# Substitutions in a minibinder against the ATP synthase epsilon chain

The target was the epsilon chain of ATP synthase from *Tropheryma whipplei*. Its site was a largely hydrophobic surface of beta strands and adjoining loops, with several charged side chains nearby.

Target sequence: MATFETKVVSAKSFSLTCSATLVVARTRAGEIGIMAGHEPLLAALVPGSVKIFDSVNSVRALKTGRGFLCMNNNVLEIVASDIEVDTLEQLHGA

Starting minibinder, 92 residues: SEEEEEREARAIKRQVVAILFRILRMLVEQAKESPRAREMLSEMIEELQALLEALYEDDDDKPERYERLEAKLERILEAIEDGDFEEALEII

Predicted starting complex, target first:
């Protein structure tokens, strides 16, 4: 599964950098799923959940405030007013 | 240690600022060619300003860096209002 780098930071000093296969986020225009090779994208985040799926069958759920999501050159950057880790799950391959 | 935590927090703040200005550059580049992007630029500038303010909200004394960033943003916004998108990009 193709991967892309994901950087998540908040105004309250949260910082996470990881490799992802899919990121699902809620934007002002609706829910969006982002995968490797996605064309350049800029979106405004609404308060809600961001789910980050990685290549080792793990999923991270973050609760974010308002912010931005920017995908360019296969790097996804998420910046928000505040961010908390909600749930960490690993998806098992069968 | 407390010194390491403060250093890390400052590094994260620099990351936030870098991302915000990269976003602003993208918006200005798009606004040169698209009326829809110009509308987005106005809306997103307000959100960018709110995030920048939130970044330093808990500081007891606003650091010199925050003042320089605000001044820089004001110069960029003035250029955008004048329709000088190339000037705005040069400042960014």
């Amino acid at each position: 599964m193709a991967t892309f780098e994901t950087k998540v930071v908040s105004a309250k000093s949260f910082s996470l950098t990881c490799s992802a296969t899919l990121v699902v986020a809620r934007t002002r225009a609706g829910e969006i799923g982002i995968m490797a090779g996605h064309e350049p994208l800029l979106a405004a985040l609404v308060p809600g959940s961001v789910k980050i799926f990685d290549s080792v069958n793990s999923v991270r759920a973050l609760k974010t405030g308002r912010g931005f999501l920017c995908m360019n050159n296969n790097v996804l950057e998420i910046v928000a007013s505040d961010i908390e880790v909600d749930t960490l799950e690993q998806l098992h391959g069968a | 240690s407390e010194e390491e935590e403060e250093r890390e927090a400052r590094a994260i703040k620099r990351q936030v600022v870098a991302i915000l200005f990269r976003i602003l550059r993208m918006l200005v580049e798009q606004a040169k060619e698209s009326p829809r992007a110009r509308e987005m630029l106005s809306e997103m500038i307000e959100e960018l300003q709110a995030l920048l303010e939130a970044l330093y909200e808990d500081d007891d004394d606003k650091p010199e860096r925050y003042e320089r960033l605000e001044a820089k943003l004001e110069r960029i916004l003035e250029a955008i209002e004048d329709g000088d998108f190339e000037e705005a990009l040069e400042i960014i």

Helix 1 of the binder ran across target Val9, Val79 and Leu42, while helix 2 lay over target Phe68. All structures and binding outcomes described here came from computational prediction, and none was measured. Each mutant was made from the best design so far, called the reference, and compared with it.

## I12D

Binder Ile12, in helix 1, rested against target Ser13, Phe14 and Ser15. The sequence containing I12D was predicted to bind the target more loosely and was set aside. The aspartate found no lasting partner, and the salt bridge from binder Asp58 to target Lys12 also disappeared. A short, charged side chain probably made a poor cover for this strand, since a carboxylate is costly to withdraw from water.

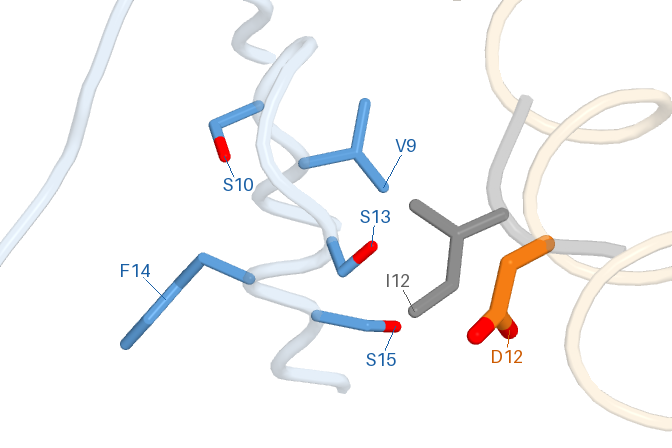
I12D, with the old side chain in gray, the new one in orange, and target Val9, Ser10, Ser13, Phe14 and Ser15 in blue. Only one of the repeated predictions is pictured each time, with dashes for its possible hydrogen bonds; only those that persist from model to model count as bonds in the text.

## I23V

Binder Ile23, further along helix 1, touched target Leu42, Phe68 and Cys70. The I23V variant was a keeper: it was predicted to bind better and became the reference. Valine gave up Cys70 but held Leu42 and Phe68. Meanwhile binder Met26 reached target Leu42 and Asn72, and binder Ile12 reached target Val9. Trimming the side chain while keeping it branched and hydrophobic may have let the rest of the helix settle more closely.

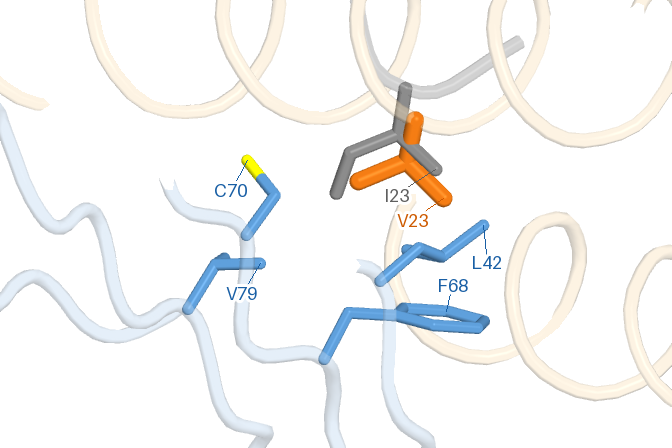
I23V beside target Leu42, Phe68, Cys70 and Val79.

## L51A+E57K

Binder Leu51, in helix 2, lay against target Phe68, Ala80 and Ser81, and binder Glu57, in a loop, formed a salt bridge with target Lys12. The predicted effect of L51A+E57K on binding was strongly detrimental, so the reference stood. Neither new residue kept a stable contact. Alanine probably left a hydrophobic gap, and lysine could not pair with another lysine, but this mutant alone could not apportion the loss.

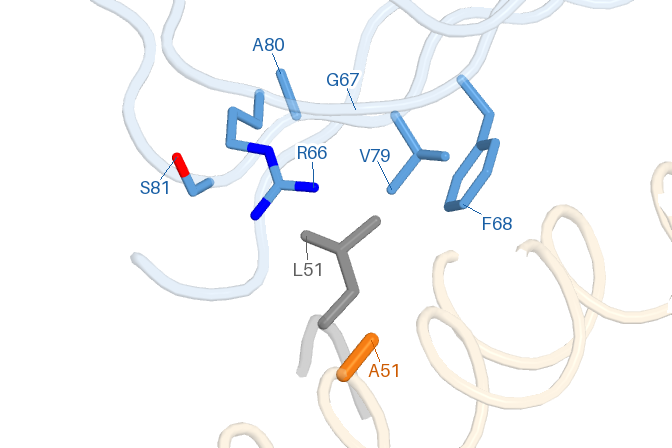
L51A beside target Phe68, Val79, Ala80 and Ser81.

## Q15N+D58P

Binder Gln15, in helix 1, leaned on target Val9, while binder Asp58, in the loop, only grazed target Lys12. The sequence containing Q15N+D58P bound more loosely in the prediction and was not kept. Asparagine scarcely reached Val9, proline made no lasting contact, and binder Ile12, Met44 and Glu47 each lost a target neighbor. The shorter amide, a stiffer loop or both could have been responsible.

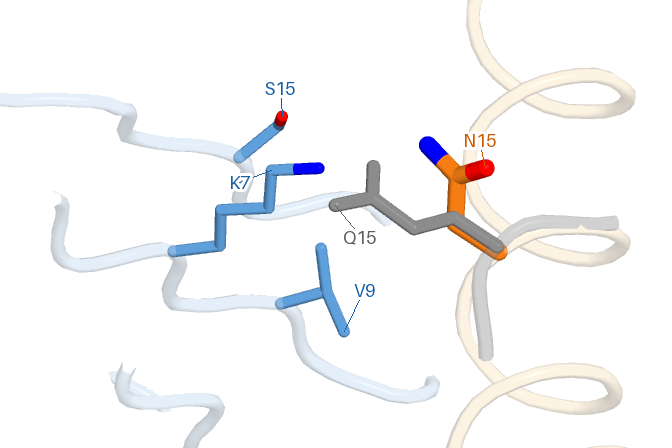
Q15N beside target Lys7, Val9 and Ser15.

## Q30R+E47R

Binder Gln30, in helix 1, brushed target Leu42, and binder Glu47, in helix 2, lay against target Arg66 and Phe68. The Q30R+E47R variant brought no clear predicted gain or loss, and the reference was retained. Binder Arg30 hydrogen-bonded to the backbone of target Leu42. Binder Arg47 did likewise with target Leu45 and touched Ala44, Gly67 and Phe68, but it also sat near the target's positive Arg28 and Arg66. Repulsion, along with contacts lost on helix 1, may have canceled the new interactions.

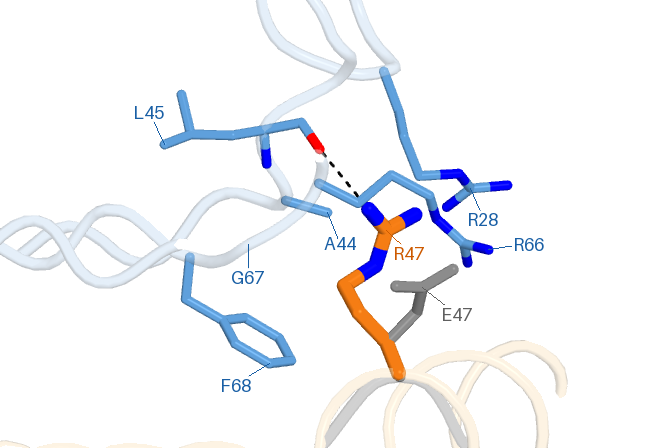
E47R among target Arg28, Ala44, Leu45, Arg66, Gly67 and Phe68.

## M44V

Binder Met44, in helix 2, spanned target Ala44 and Phe68. The computed effect of M44V on binding was detrimental, and methionine stayed. Valine reached only Phe68, and binder Ile12 and Met26 lost touch with target Val9 and Asn72, respectively. This position seemed to need methionine's reach, and valine's lower preference for helices may have added to the cost.

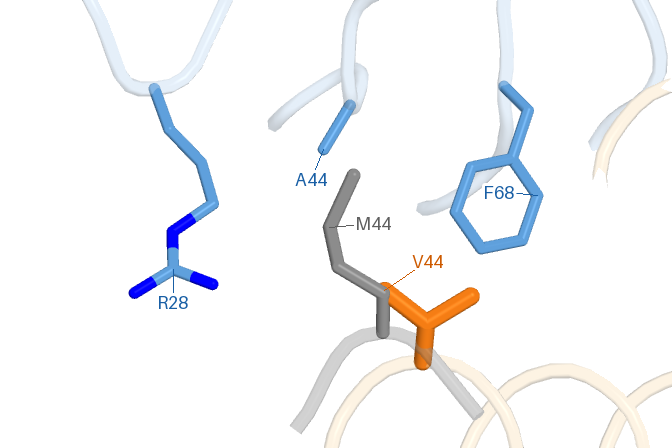
M44V beside target Arg28, Ala44 and Phe68.

## E47S

Binder Glu47, which lay along target Arg66 and Phe68, was next changed alone. The sequence containing E47S was predicted to bind more loosely and was discarded. Serine hydrogen-bonded to the backbone of target Gly67 but left both former partners. Binder Glu46 gained a salt bridge to target Arg28, while helix 1 lost contacts with target Val9, Glu77 and Asn72. The new polar bonds apparently did not make up for the surface that a longer side chain had covered.

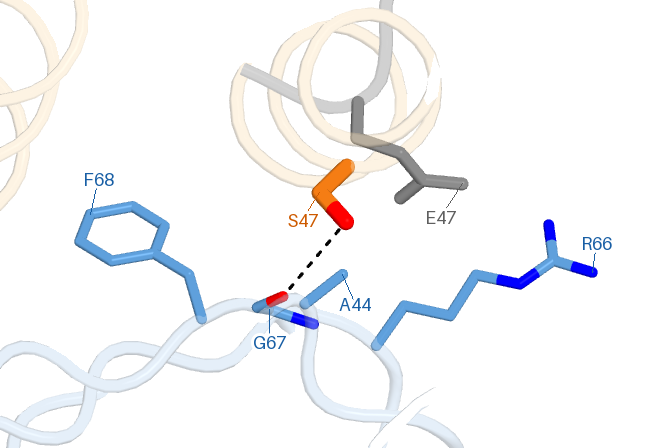
E47S beside target Ala44, Arg66, Gly67 and Phe68.

## L20S+L55F

Binder Leu20, in helix 1, touched target Val79, and binder Leu55, in helix 2, touched target Ala11. The L20S+L55F variant was dropped, with far worse predicted binding. Serine lay against target Phe68 instead of Val79, while phenylalanine still met Ala11. Placing a small hydroxyl side chain in the hydrophobic center was a plausible cause, although the added bulk at binder position 55 could not be ruled out.

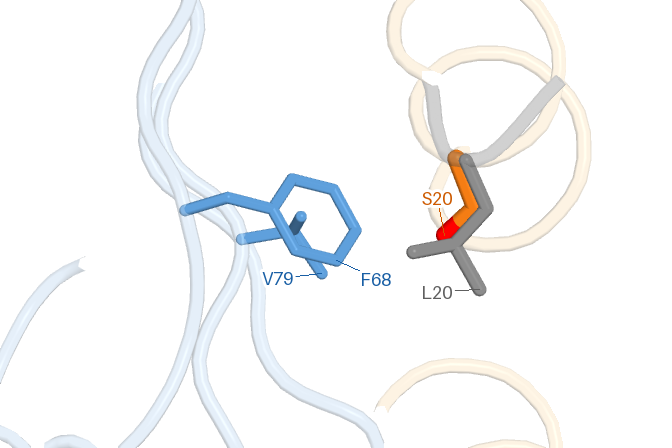
L20S beside target Phe68 and Val79.

## R22Y

Binder Arg22, in helix 1, formed a salt bridge with target Glu77. The modeled effect of R22Y on binding was severely detrimental, so arginine remained. Tyrosine hydrogen-bonded to target Asn72 instead, and binder Met26 came away from target Leu42 and Asn72. A neutral hydrogen bond was probably a poor exchange for the charge pair, and the ring may also have displaced the methionine.

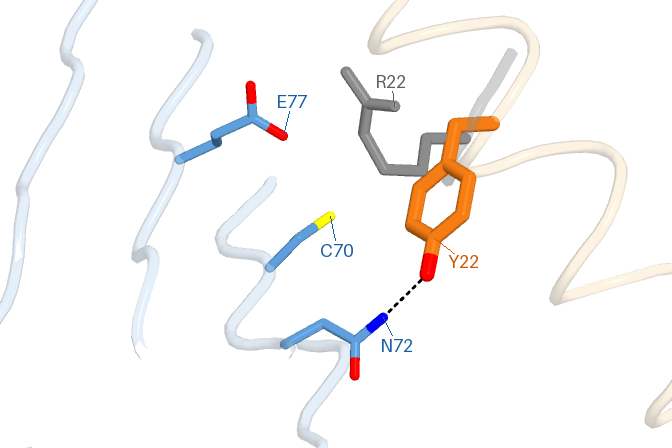
R22Y beside target Cys70, Asn72 and Glu77.

## I12N+L27M

In helix 1 of the reference, Ile12 touched target Val9, Ser13 and Ser15, and Leu27 touched target Leu42. The sequence containing I12N+L27M was predicted to bind about as tightly and was not adopted. Asparagine kept only Ser13, whereas methionine held Leu42 and extended to target Phe68. Either both substitutions were tolerated, with neutral asparagine less disruptive than aspartate had been, or a gain at one position masked a loss at the other.

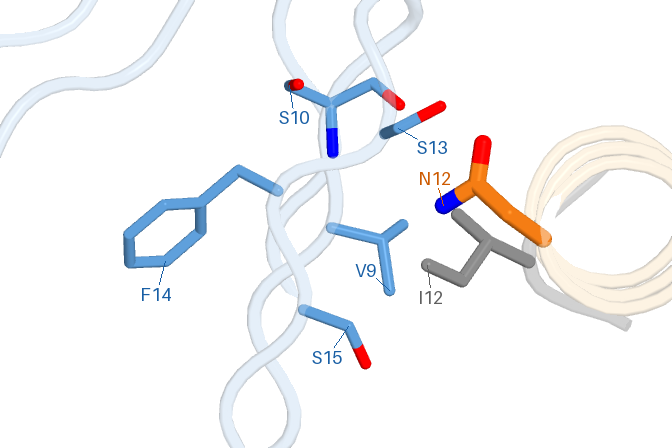
I12N beside target Val9, Ser10, Ser13, Phe14 and Ser15.

## E6K+E47L

Binder Glu6, early in helix 1, had no regular partner on the target, while binder Glu47 lay against target Arg66 and Phe68. The E6K+E47L variant was predicted to bind better and was kept as the new reference, which also carried I23V.

Lysine likewise stayed clear of the target, and leucine kept the glutamate's neighbors. Binder Ala9 and Lys13 gained backbone-mediated hydrogen bonds with target Ser13 and Ala11, respectively, and binder Leu20 met target Phe68 as binder Met44 left it. Leucine plausibly suited the aromatic ring and the arginine's aliphatic stem better than a carboxylate did. Neither substitution was tested alone, however, so an indirect contribution from E6K remained possible.

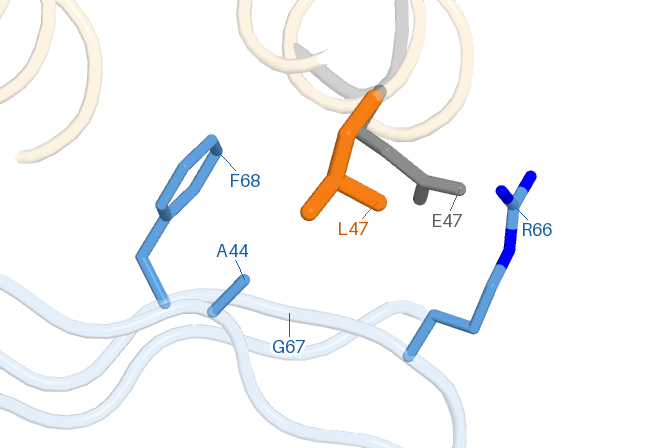
E47L beside target Ala44, Arg66, Gly67 and Phe68.

## E57L

In this reference, the binder's loop residue Glu57 made no persistent contact with the target. The predicted effect of E57L on binding was neutral, and it was not carried forward. Leucine found no partner either, and the other contacts were unchanged. The side chain probably lay too far outside this interface for its chemistry to matter.

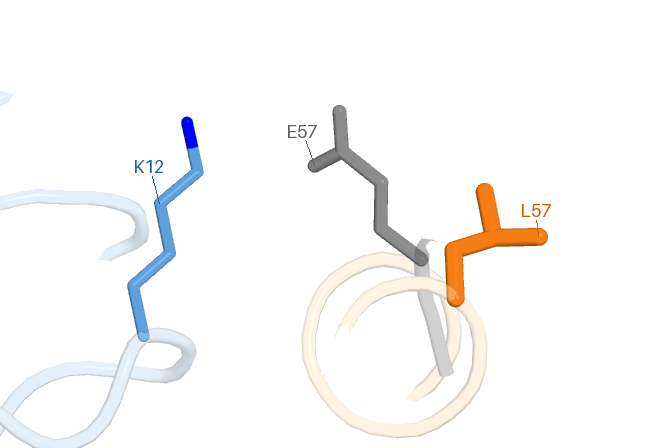
E57L shown with target Lys12.

## L27N

Binder Leu27, in helix 1, rested on target Leu42. The sequence containing L27N was predicted to bind far more loosely, so leucine stayed. Asparagine still touched Leu42, but the hydrogen bonds made by binder Ala9 and Lys13 vanished, as did the contact between binder Met44 and target Arg28. A polar amide probably lost hydration against the leucine and gained little in return. That reading also fitted the earlier tolerance of methionine here, in a double mutant.

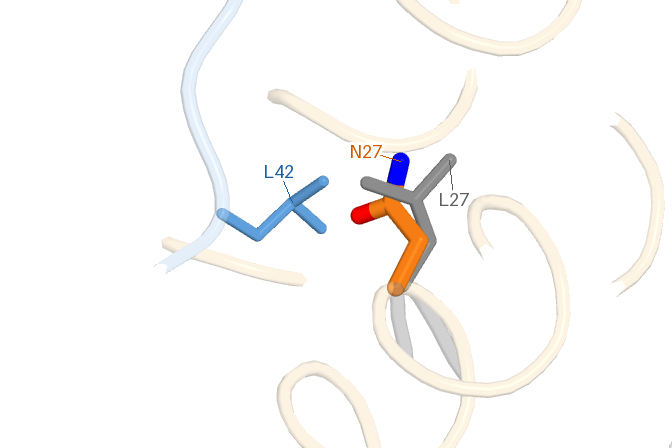
L27N beside target Leu42.

## E43K+L47F

In helix 2, binder Glu43 formed a salt bridge with target Arg28, and binder Leu47 touched target Arg66 and Phe68. The E43K+L47F variant was one to drop, as it was computed to bind much worse. Lysine put a positive charge beside Arg28. Phenylalanine spread further, onto target Gly67, Ala80 and Ser81, but the hydrogen bonds from binder Ala9 and Lys13 were lost. Charge repulsion, crowding by the ring or both may have outweighed the wider contact.

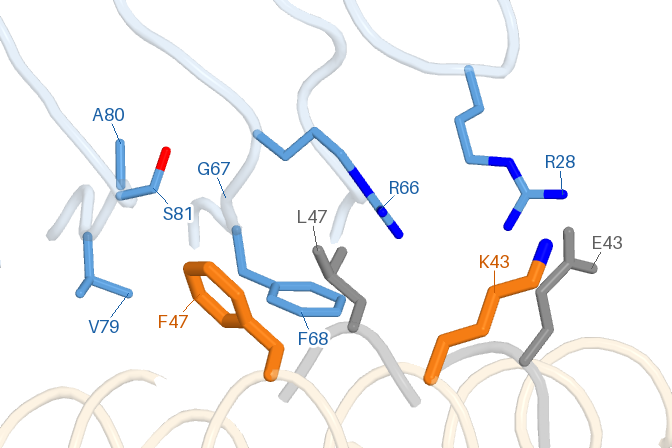
E43K+L47F beside target Arg28, Arg66, Gly67, Phe68, Ala80 and Ser81.

## L51A

Binder Leu51 now nestled among target Gly67, Phe68, Val79, Ala80 and Ser81. The predicted effect of L51A on binding was strongly detrimental, and the reference was unchanged. The binder shifted on the target, leaving the alanine against target Ala11 and bringing binder Ile19 onto target Lys7 and Val9. Leucine thus appeared to anchor the binding position, and its removal could have been enough to explain the earlier result with L51A+E57K.

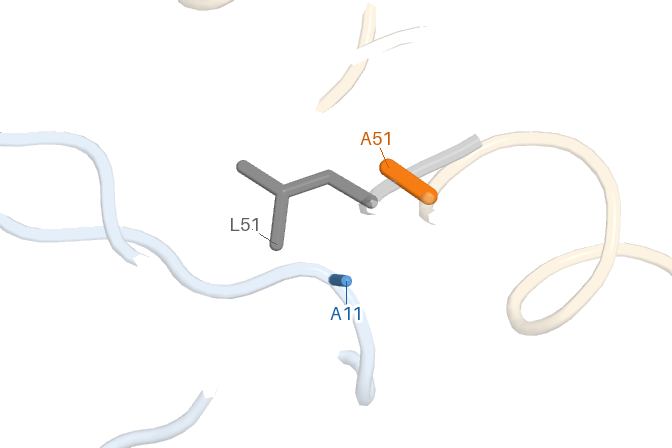
L51A beside target Ala11, with the old binder laid onto the new pose.

## I19W

Binder Ile19, in the middle of helix 1, sat against target Glu77 and Val79. The sequence containing I19W bound far more loosely in the model and was rejected. Tryptophan kept Val79 but traded Glu77 for target Lys7 and Val9. Binder Ile12 lost its own contact with Val9, and the hydrogen bonds from binder Ala9 and Lys13 disappeared. The large ring may have wedged the early part of the helix away from the target.

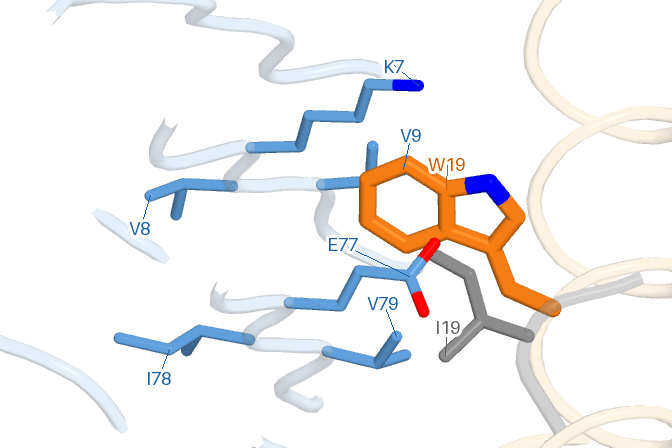
I19W beside target Lys7, Val9, Glu77 and Val79.

## Q30N

Binder Gln30, in helix 1, made only glancing contact with target Leu42. The Q30N variant showed neither gain nor loss in predicted binding, so glutamine was kept. Asparagine skimmed the same residue, and no other contact changed, which suggested that an amide at this edge contributed little at either length.

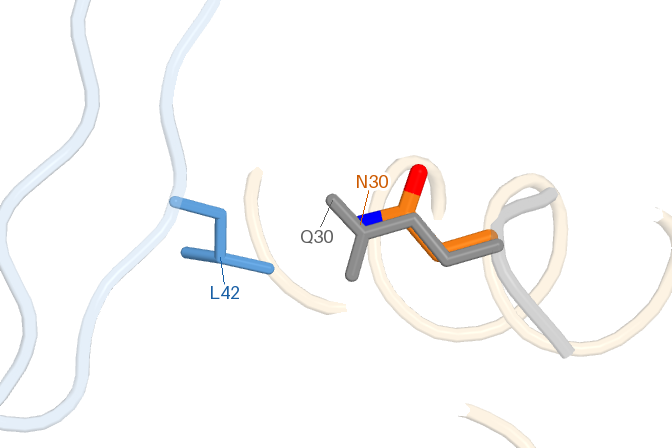
Q30N beside target Leu42.

## The final design: E6K+I23V+E47L

The best design combined I23V with E6K+E47L, and its predicted binding was far better than that of the starting minibinder. Its interface was modeled with confidence.

Final sequence: SEEEEKREARAIKRQVVAILFRVLRMLVEQAKESPRAREMLSEMIELLQALLEALYEDDDDKPERYERLEAKLERILEAIEDGDFEEALEII

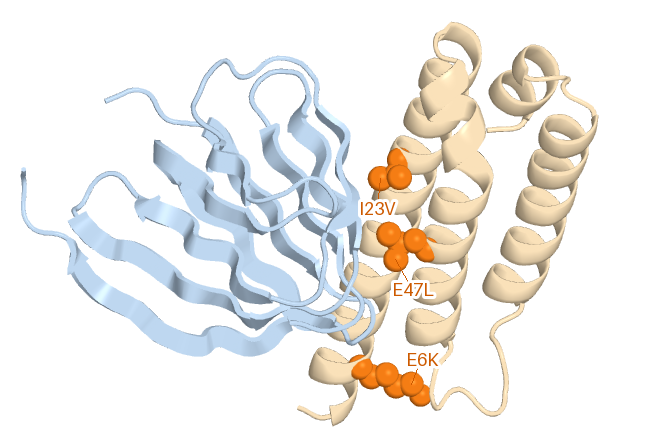
The whole final complex, with the target in pale blue, the binder in pale orange and the side chains of E6K+I23V+E47L as orange spheres.

## What the predictions favored against this target

The predictions favored a well-fitted hydrophobic face over target Leu42, Phe68 and Val79. On the binder, Leu51 appeared to be an anchor, supported by Ile19, Leu20, Val23 and Leu27, along with the untested Val16 and Leu48. The preferred size depended on the position: valine did better than isoleucine at 23, methionine better than valine at 44, and isoleucine far better than tryptophan at 19. Leucine at 47 was favored in combination with Lys6.

Around that face, the favored designs paired binder Arg22 with target Glu77 and binder Glu43 with target Arg28, although only the first pair was tested in isolation. The best design also held the early part of helix 1 to the target through hydrogen bonds from binder Ala9 and Lys13. Single substitutions at binder positions 30 and 57 made little difference.

The predictions argued against a negative charge at binder position 12, a polar side chain at 27, a bulky ring at 19, removal of the positive charge at 22, and very small residues at 47 or 51. Less certainly, because the evidence came from double mutants, they also disfavored serine at 20 and lysine at 43.